The target is a Clan AA aspartic protease from Synechococcaceae.

Target sequence: MGLIHASVQLLNPSNPDVQGLDVSALADSGAVHLCIPEHVALQLQLRELERREVVLADGRRRSVPYMGPVEVRFANRRCFTGAMVLGDEVLLGAIPMEDMDLVLQPQFQKLSVNPANPNLPLSVAK

Starting minibinder: DSRDAIDEVIRELARIVVESFHKGSNFREEAEKLVKKKGIDKEDPEVRYDLRQFMRWLERMLGLQ

In silico complex, binder last:
């Protein structure tokens, strides 16, 4: 099984004085949301917006903070999302990858901008 | 320059979310007011993309009906 990591930048769009973070995120289409460790949430000075239930690997349900907003940047793309606060690494789930129009290329073990829209997603074709 | 103006609008909306999320604010209307106030061209593809992404997240977050 090949794991695909991608360099992304995480920022707090509500407070530009907070320094953004360059992190290696696991690109994981099996996850729905952006997931971040607690220390990342603290460094970004995020606010808890609500709590959300997640199903852990063992099947148990757990309530975790959903914090944000978070700005995610990859290549020439960005999206805005909240983050589930759990685990020990940044997971880039399906929603942020879809919002930024990114494609997993398992044969090259990389995350890429959709080659059909290399400059801007969908909004370039007028 | 247009990226800077977009970033200002998004920053202001993000601050509003943090400060007033639980008050039931009409964020779509506030976003439209901010875009108009800043003289931003909604037909600019970069403006449409960035603001659409923020509003899409916000609408999903609120479960807007």
């Amino acid at each position: 099984m090949g794991l695909i990591h991608a360099s992304v930048q995480l920022l707090n769009p509500s407070n530009p004085d907070v320094q953004g973070l360059d992190v290696s995120a696991l690109a994981d289409s099996g996850a729905v949301h952006l997931c971040i460790p607690e220390h990342v949430a603290l460094q970004l000075q995020l606010r808890e917006l609500e709590r959300r239930e997640v199903v852990l690997a063992d099947g148990r349900r757990r309530s975790v903070p959903y914090m944000g907003p978070v700005e995610v940047r990859f290549a020439n793309r960005r999206c805005f999302t909240g983050a589930m606060v759990l685990g020990d690494e940044v997971l880039l789930g399906a929603i942020p990858m879809e919002d930024m129009d990114l494609v997993l290329q398992p044969q090259f073990q990389k995350l890429s901008v959709n080659p059909a829209n290399p400059n801007l997603p969908l909004s370039v074709a007028k | 320059d247009s990226r800077d103006a977009i970033d200002e609008v998004i920053r202001e909306l993000a601050r509003i979310v943090v400060e007033s999320f639980h008050k039931g604010s009409n964020f779509r209307e506030e976003a439209e007011k901010l875009v108009k106030k800043k003289g931003i061209d909604k037909e600019d593809p970069e403006v449409r993309y960035d603001l659409r992404q923020f509003m899409r997240w916000l609408e999903r977050m609120l479960g807007l009906q």

All structures and outcomes here were computed, and none has been checked by experiment.

The first mutant changed the binder's Arg11 to Tyr and Phe54 to Val. Arg11, in helix 1, had rested against the target's Pro16, and Phe54, in helix 3, against its Phe80. By the model, the mutant was less likely to bind than the starting design, which remained the baseline. Tyr11 reached further across the target, adding Pro13 and Phe80 and hydrogen bonding to Glu71 and Arg73, while Val54 still met Phe80. A smaller side chain at 54 may have cost more than the tyrosine gained, but the effects could not be separated.

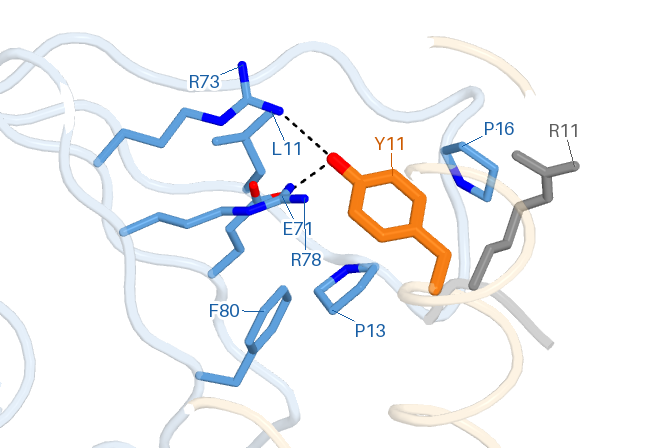
Arg11 to Tyr near the target's Pro13, Pro16, Glu71, Arg73 and Phe80, with the old side chain gray, the new one orange and target residues blue. Only one of the repeated predictions is pictured each time, with dashes for its possible hydrogen bonds; the text follows the consensus of the predictions, so the two can differ.

Ala14 to Arg altered a helix 1 residue that sat against the target's Pro13 and Ser14. The model rated this mutant far less likely to bind and could not place it reliably. The helix probably came so close to that target loop that there was room for a methyl group but not for an arginine.

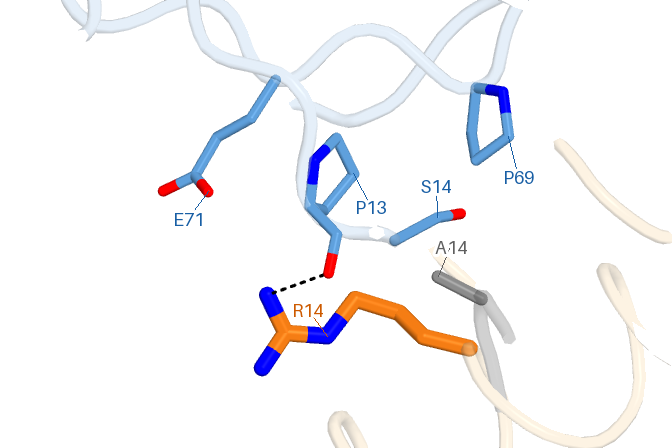
Ala14 to Arg, with the target's Pro13, Ser14, Pro69 and Glu71.

One turn along, the binder's Val18 leaned on the target's Arg47. Changing Val18 to Ile left the predicted likelihood of binding about the same, and the baseline stood. Isoleucine kept Arg47 and also reached the target's Pro69, so the extra carbon apparently fitted without adding much.

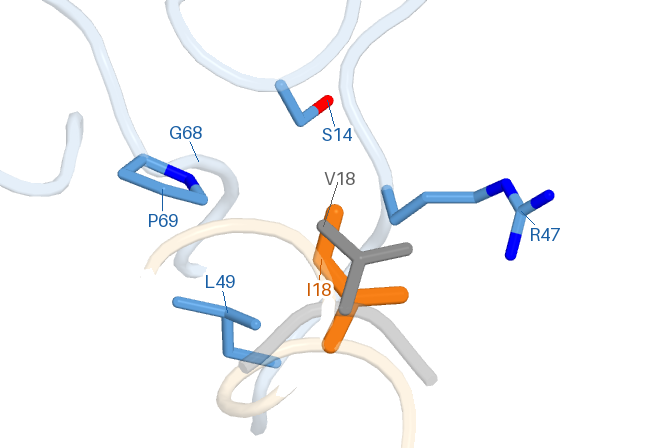
Val18 to Ile, with the target's Arg47, Leu49 and Pro69.

The next mutant combined Arg3 to Gln with Gln53 to Tyr. Arg3 had no lasting contact, whereas Gln53, in helix 3, lay against the target's Asp99 and hydrogen bonded to its backbone. Binding became less likely, by the model. Gln3 only grazed the target's Arg78. Tyr53 stayed against Asp99 but hydrogen bonded to the target's Ser123 instead, and the binder's Tyr49 also lost its bond to the Asp99 backbone. Losing those backbone bonds was a plausible cause, though neither replacement was tested alone.

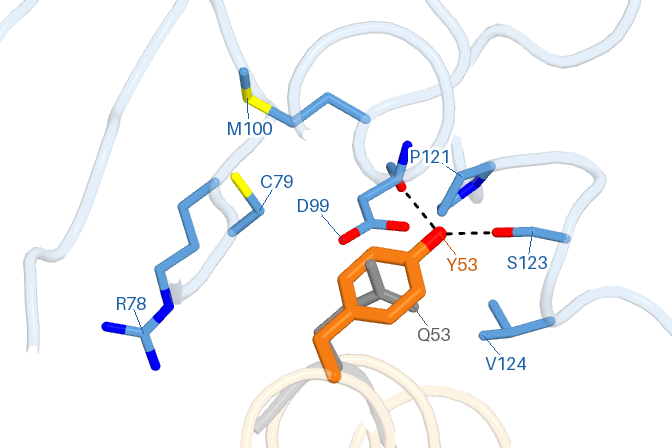
Gln53 to Tyr, with the target's Arg78, Asp99 and Ser123.

Arg56 to Lys involved a helix 3 residue that formed a salt bridge with the target's Asp99. The model found this mutant about as likely to bind as the baseline, and it was not kept. Lysine made the same bridge, so either positive group seemed to serve.

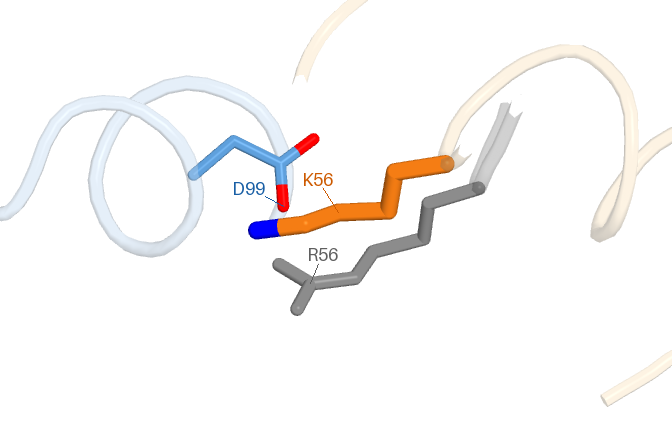
Arg56 to Lys, with the target's Asp99.

Pro45 to Asp and Asp50 to Glu came together in helix 3. Pro45 had no regular partner, while Asp50 formed a salt bridge with the target's Arg78. The pair was predicted to be less likely to bind. Asp45 remained clear of the target, and Glu50 kept the bridge and lay along Arg78, so the contacts offered no clear explanation.

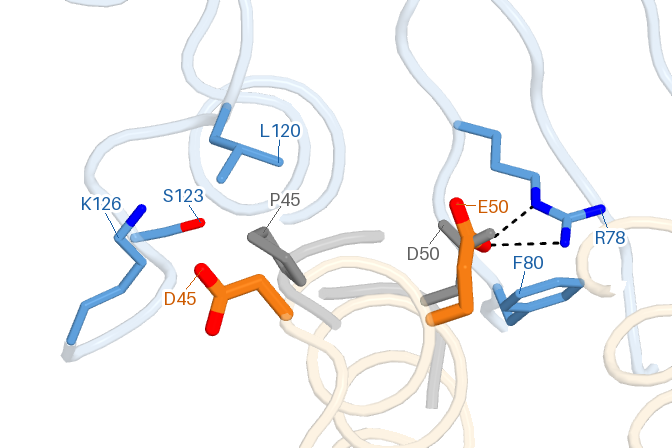
Asp50 to Glu and Pro45 to Asp, with the target's Arg78, Phe80 and Leu120.

Another mutant carried Ile10 to Val and Tyr49 to Asp. In the baseline, Ile10 of helix 1 touched the target's Phe80, and Tyr49 of helix 3 lay on its Pro121 and hydrogen bonded to the backbone of its Asp99. The model judged the mutant less likely to bind. Both new residues kept the nonpolar contacts, but the hydrogen bond was gone. A carboxylate near Asp99 may have been unfavorable, and valine may have covered Phe80 less fully.

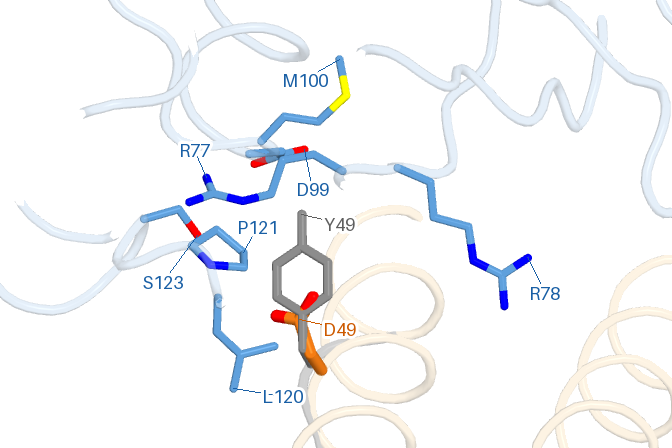
Tyr49 to Asp, with the target's Asp99, Leu120 and Pro121.

Asp50 to Phe put an aromatic ring in place of the binder's salt-bridge partner for the target's Arg78. By the model, this made binding less likely. The ring settled against the target's Arg78 and Phe80, but that packing apparently did not repay the lost charge pair.

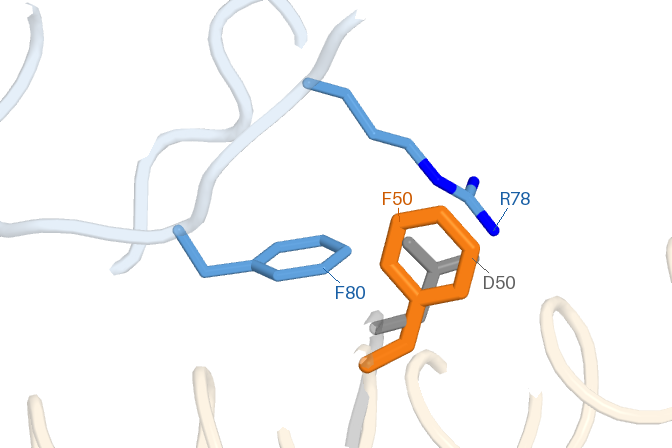
Asp50 to Phe, with the target's Arg78 and Phe80.

Phe54 to Thr changed the binder ring that rested on the target's Phe80. The mutant was far less likely to bind, according to the model, and no dependable pose emerged. Threonine is small and partly polar, and probably left this hydrophobic patch poorly covered. Valine, similar in shape but nonpolar, had at least kept the contact in the first mutant.

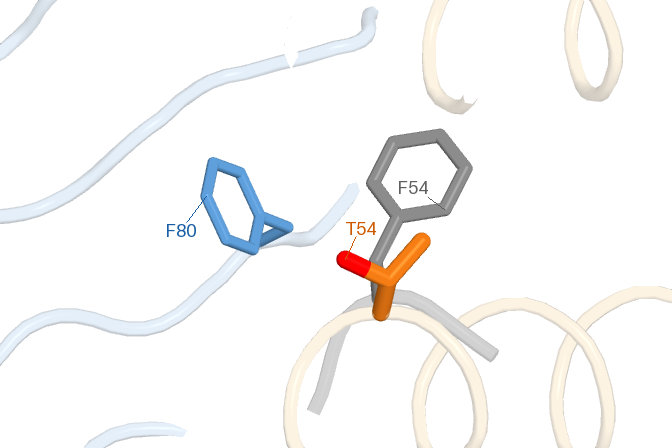
Phe54 to Thr, with the target's Phe80.

Phe54 to His was then paired with Arg56 to Gln, altering the binder residues that met the target's Phe80 and Asp99, respectively. The model made this mutant far less likely to bind and could not settle on a pose. Histidine offered a smaller, polar ring, and glutamine could not form a salt bridge. The result fitted a need for nonpolar bulk at 54, without isolating it.

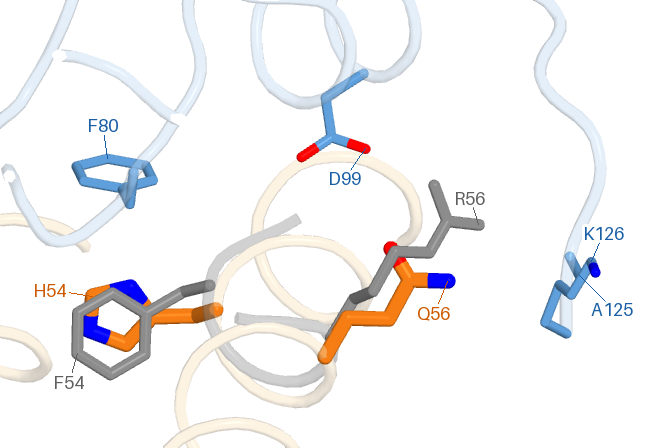
Phe54 to His and Arg56 to Gln, with the target's Phe80 and Asp99.

His22 to Leu fell in the binder loop after helix 1, where the histidine only brushed the target's Leu49. The predicted likelihood of binding dropped sharply. Leu22 made just a glancing contact with the target's Arg47, and changes so small did not account for the drop. The histidine may have helped to shape the loop.

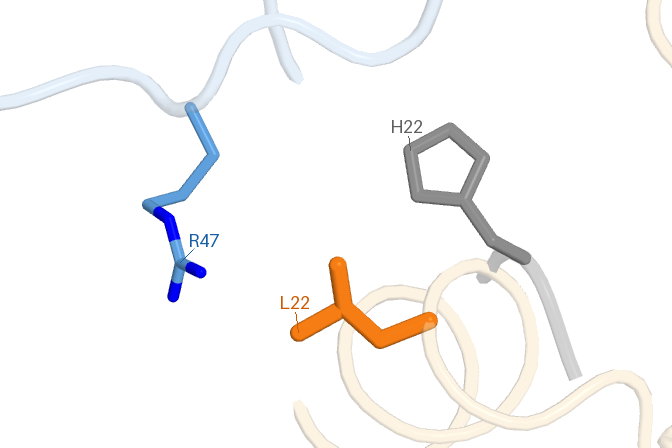
His22 to Leu near the target's Arg47, with the old binder laid onto the new pose.

Tyr49 to Arg returned to the binder residue that lay on the target's Pro121 and bonded to its Asp99 backbone. This mutant was more likely to bind, by the model, and became the baseline. Arg49 itself only skimmed the target's Asp99, Met100 and Pro121, but other contacts shifted. The binder's Gln53 moved its backbone hydrogen bond from the target's Asp99 to Phe80 and gained Cys79. The binder's Phe21 reached the target's Leu49, while its Trp57 left Phe80. The gain may have come from this reseating, or from positive charge near Asp99, which would fit the poorer showing of the mutant with aspartate here.

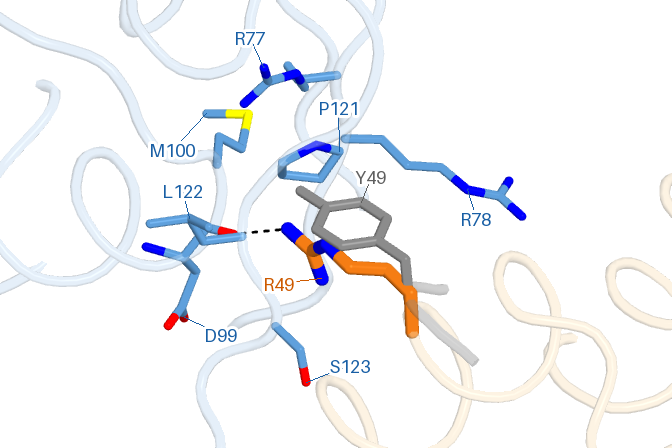
Tyr49 to Arg, with the target's Asp99, Met100 and Pro121.

On that background, Met61 to Leu altered a residue near the end of helix 3 that touched the target's Leu49 and Tyr66. The model saw no real change in the likelihood of binding, so methionine stayed. Leucine kept both partners and added the target's Glu50, apparently doing much the same job.

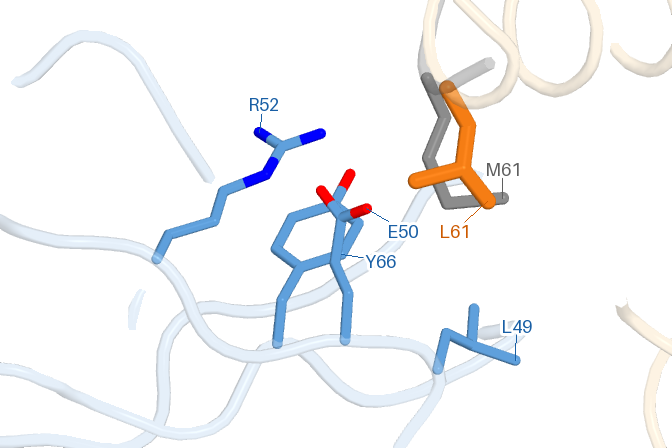
Met61 to Leu, with the target's Leu49, Glu50 and Tyr66.

Val18 to Ala was combined with Glu46 to Tyr. Val18 had leaned on the target's Arg47, and Glu46, early in helix 3, had no consistent contact. By the model, the mutant was about as likely to bind as the baseline, which was retained. Ala18 hydrogen bonded to Arg47 through its own backbone, the binder's Val17 reached the target's Pro69, and Tyr46 hardly met the target's Leu120. These looked like minor adjustments at the rim.

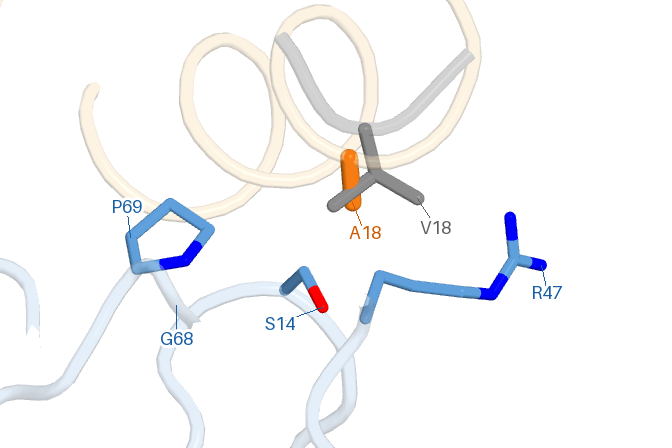
Val18 to Ala in the double mutant, with the target's Ser14, Arg47 and Pro69.

Val18 to Ala was also made alone, shortening the binder side chain beside the target's Arg47. Predicted binding was essentially unchanged, and valine stayed. Alanine still touched Arg47, and the binder's Val17 again met the target's Pro69. Taken with the isoleucine mutant, this suggested that size mattered little among small aliphatic residues here.

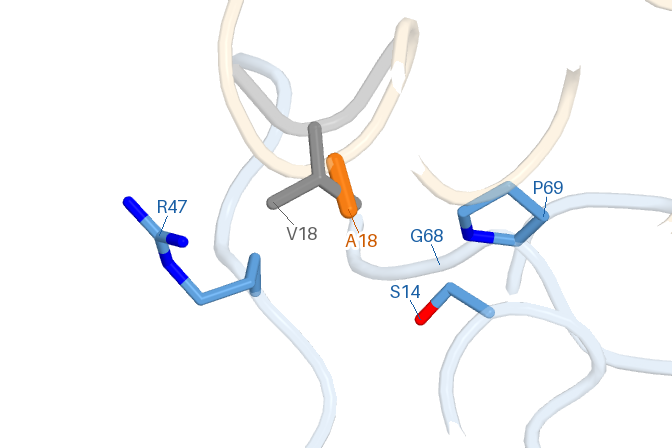
Val18 to Ala alone, with the target's Ser14, Arg47 and Pro69.

Met61 to Gln brought a polar group to the binder position facing the target's Leu49 and Tyr66. The model scored binding as neither more nor less likely, and the baseline held. Gln61 hydrogen bonded to the target's Arg52 through both side chain and backbone, while the binder's Leu62 took over Leu49 and Tyr66. The neighbor probably compensated by keeping that patch covered.

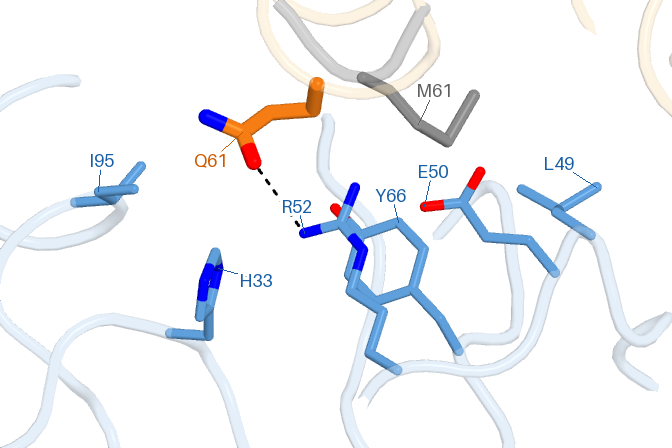
Met61 to Gln, with the target's Leu49, Arg52 and Tyr66.

Phe21 to Leu and Arg56 to Glu followed. Phe21, in the binder loop, rested on the target's Leu49, and Arg56 no longer had a persistent contact in this baseline. The mutant came out more likely to bind, by the model, and was carried forward as the baseline. Leu21 kept Leu49, and Glu56 made no lasting contact. Leucine may have fitted better, or glutamate may have steadied helix 3 by pairing with the binder's Arg60, but the contacts did not show which replacement helped.

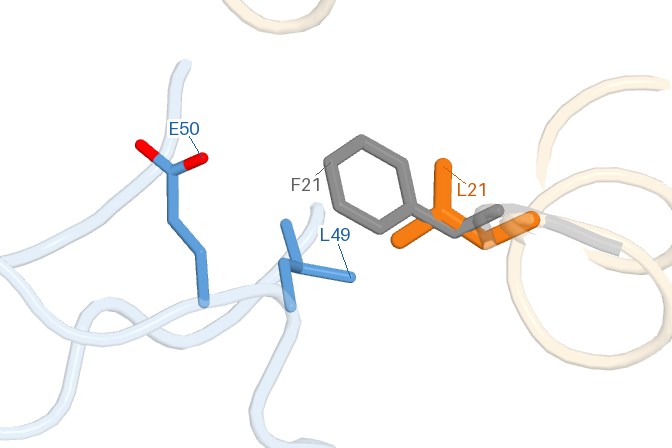
Phe21 to Leu, with the target's Leu49 and Glu50.

Val18 to Ala was then joined by Gln53 to Leu. Val18 touched the target's Arg47. Gln53 by now lay against the target's Cys79, Phe80 and Asp99, hydrogen bonding to the Phe80 backbone and to Asp99. Binding was far less likely in the model. Ala18 bonded to Arg47 through its backbone, while Leu53 retained only its packing with Asp99. Since Ala18 had been neutral on the previous baseline, the likely cause was the loss of the glutamine amide, whose hydrogen bonds leucine cannot make.

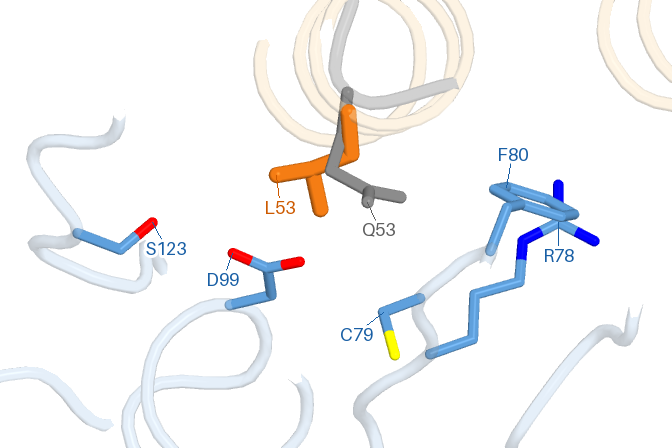
Gln53 to Leu, with the target's Cys79, Phe80 and Asp99.

Trp57 to Phe changed a helix 3 residue that spanned the target's Leu49, Pro69, Thr81 and Gly82 and hydrogen bonded to its Tyr66. The model ranked this mutant far less likely to bind. Phenylalanine kept Pro69, Thr81 and Gly82 and picked up Phe80, but lost both Leu49 and the bond to Tyr66. The site seemed to need the reach of the indole and its NH donor.

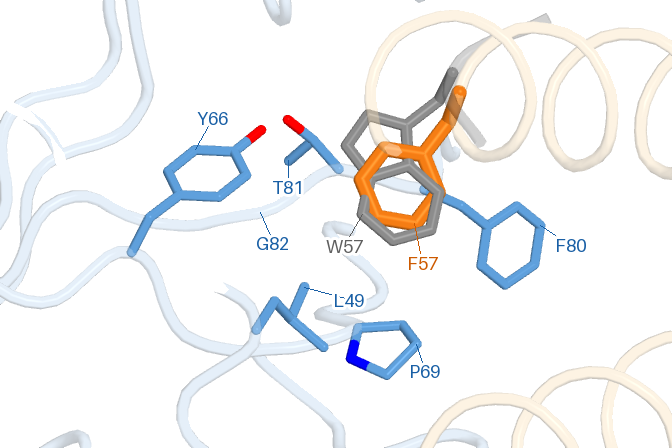
Trp57 to Phe, with the target's Leu49, Tyr66, Pro69, Phe80, Thr81 and Gly82.

The best design overall carried Tyr49 to Arg, Phe21 to Leu and Arg56 to Glu. By the model, it was far more likely to bind than the starting design, and its interface was predicted with confidence.

Final sequence: DSRDAIDEVIRELARIVVESLHKGSNFREEAEKLVKKKGIDKEDPEVRRDLRQFMEWLERMLGLQ

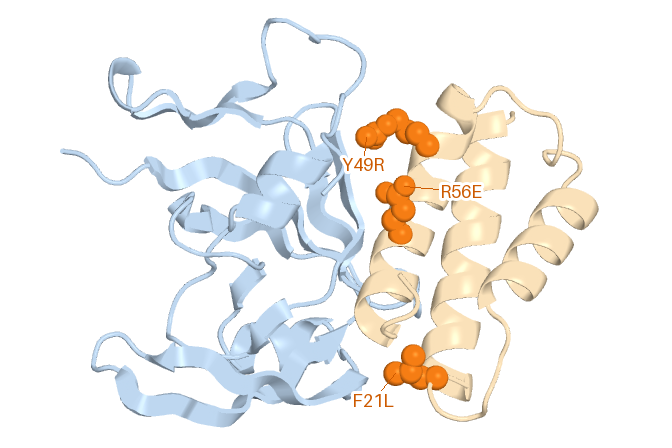
The final complex, with the target pale blue, the binder pale orange and side chains that differ from the start as orange spheres.

The predictions favored a binder whose helix 3 covered the target's strands with large hydrophobic rings: Phe54 on Pro69 and Phe80, and Trp57 between Leu49 and Gly82, bonded to Tyr66. Beside these they favored precise polar partners, with Gln53 bonding to the target's Phe80 backbone and Asp99, and Asp50 pairing with its Arg78. Arginine was preferred to tyrosine at binder position 49, near the target's Pro121. Elsewhere on the binder, the best design kept Ile10 on the target's Phe80, a small Ala14 against its Pro13 and Ser14, and Leu21 and His22 at its Leu49, the histidine hydrogen bonding to the backbone.

Binder positions 18 and 61 accepted several side chains, and 56 did not need a positive charge in the final design. The predictions argued against bulk at 14, small or polar residues at 54, a smaller ring at 57, leucine at 22, and trading the polar groups at 50 or 53 for hydrophobic ones.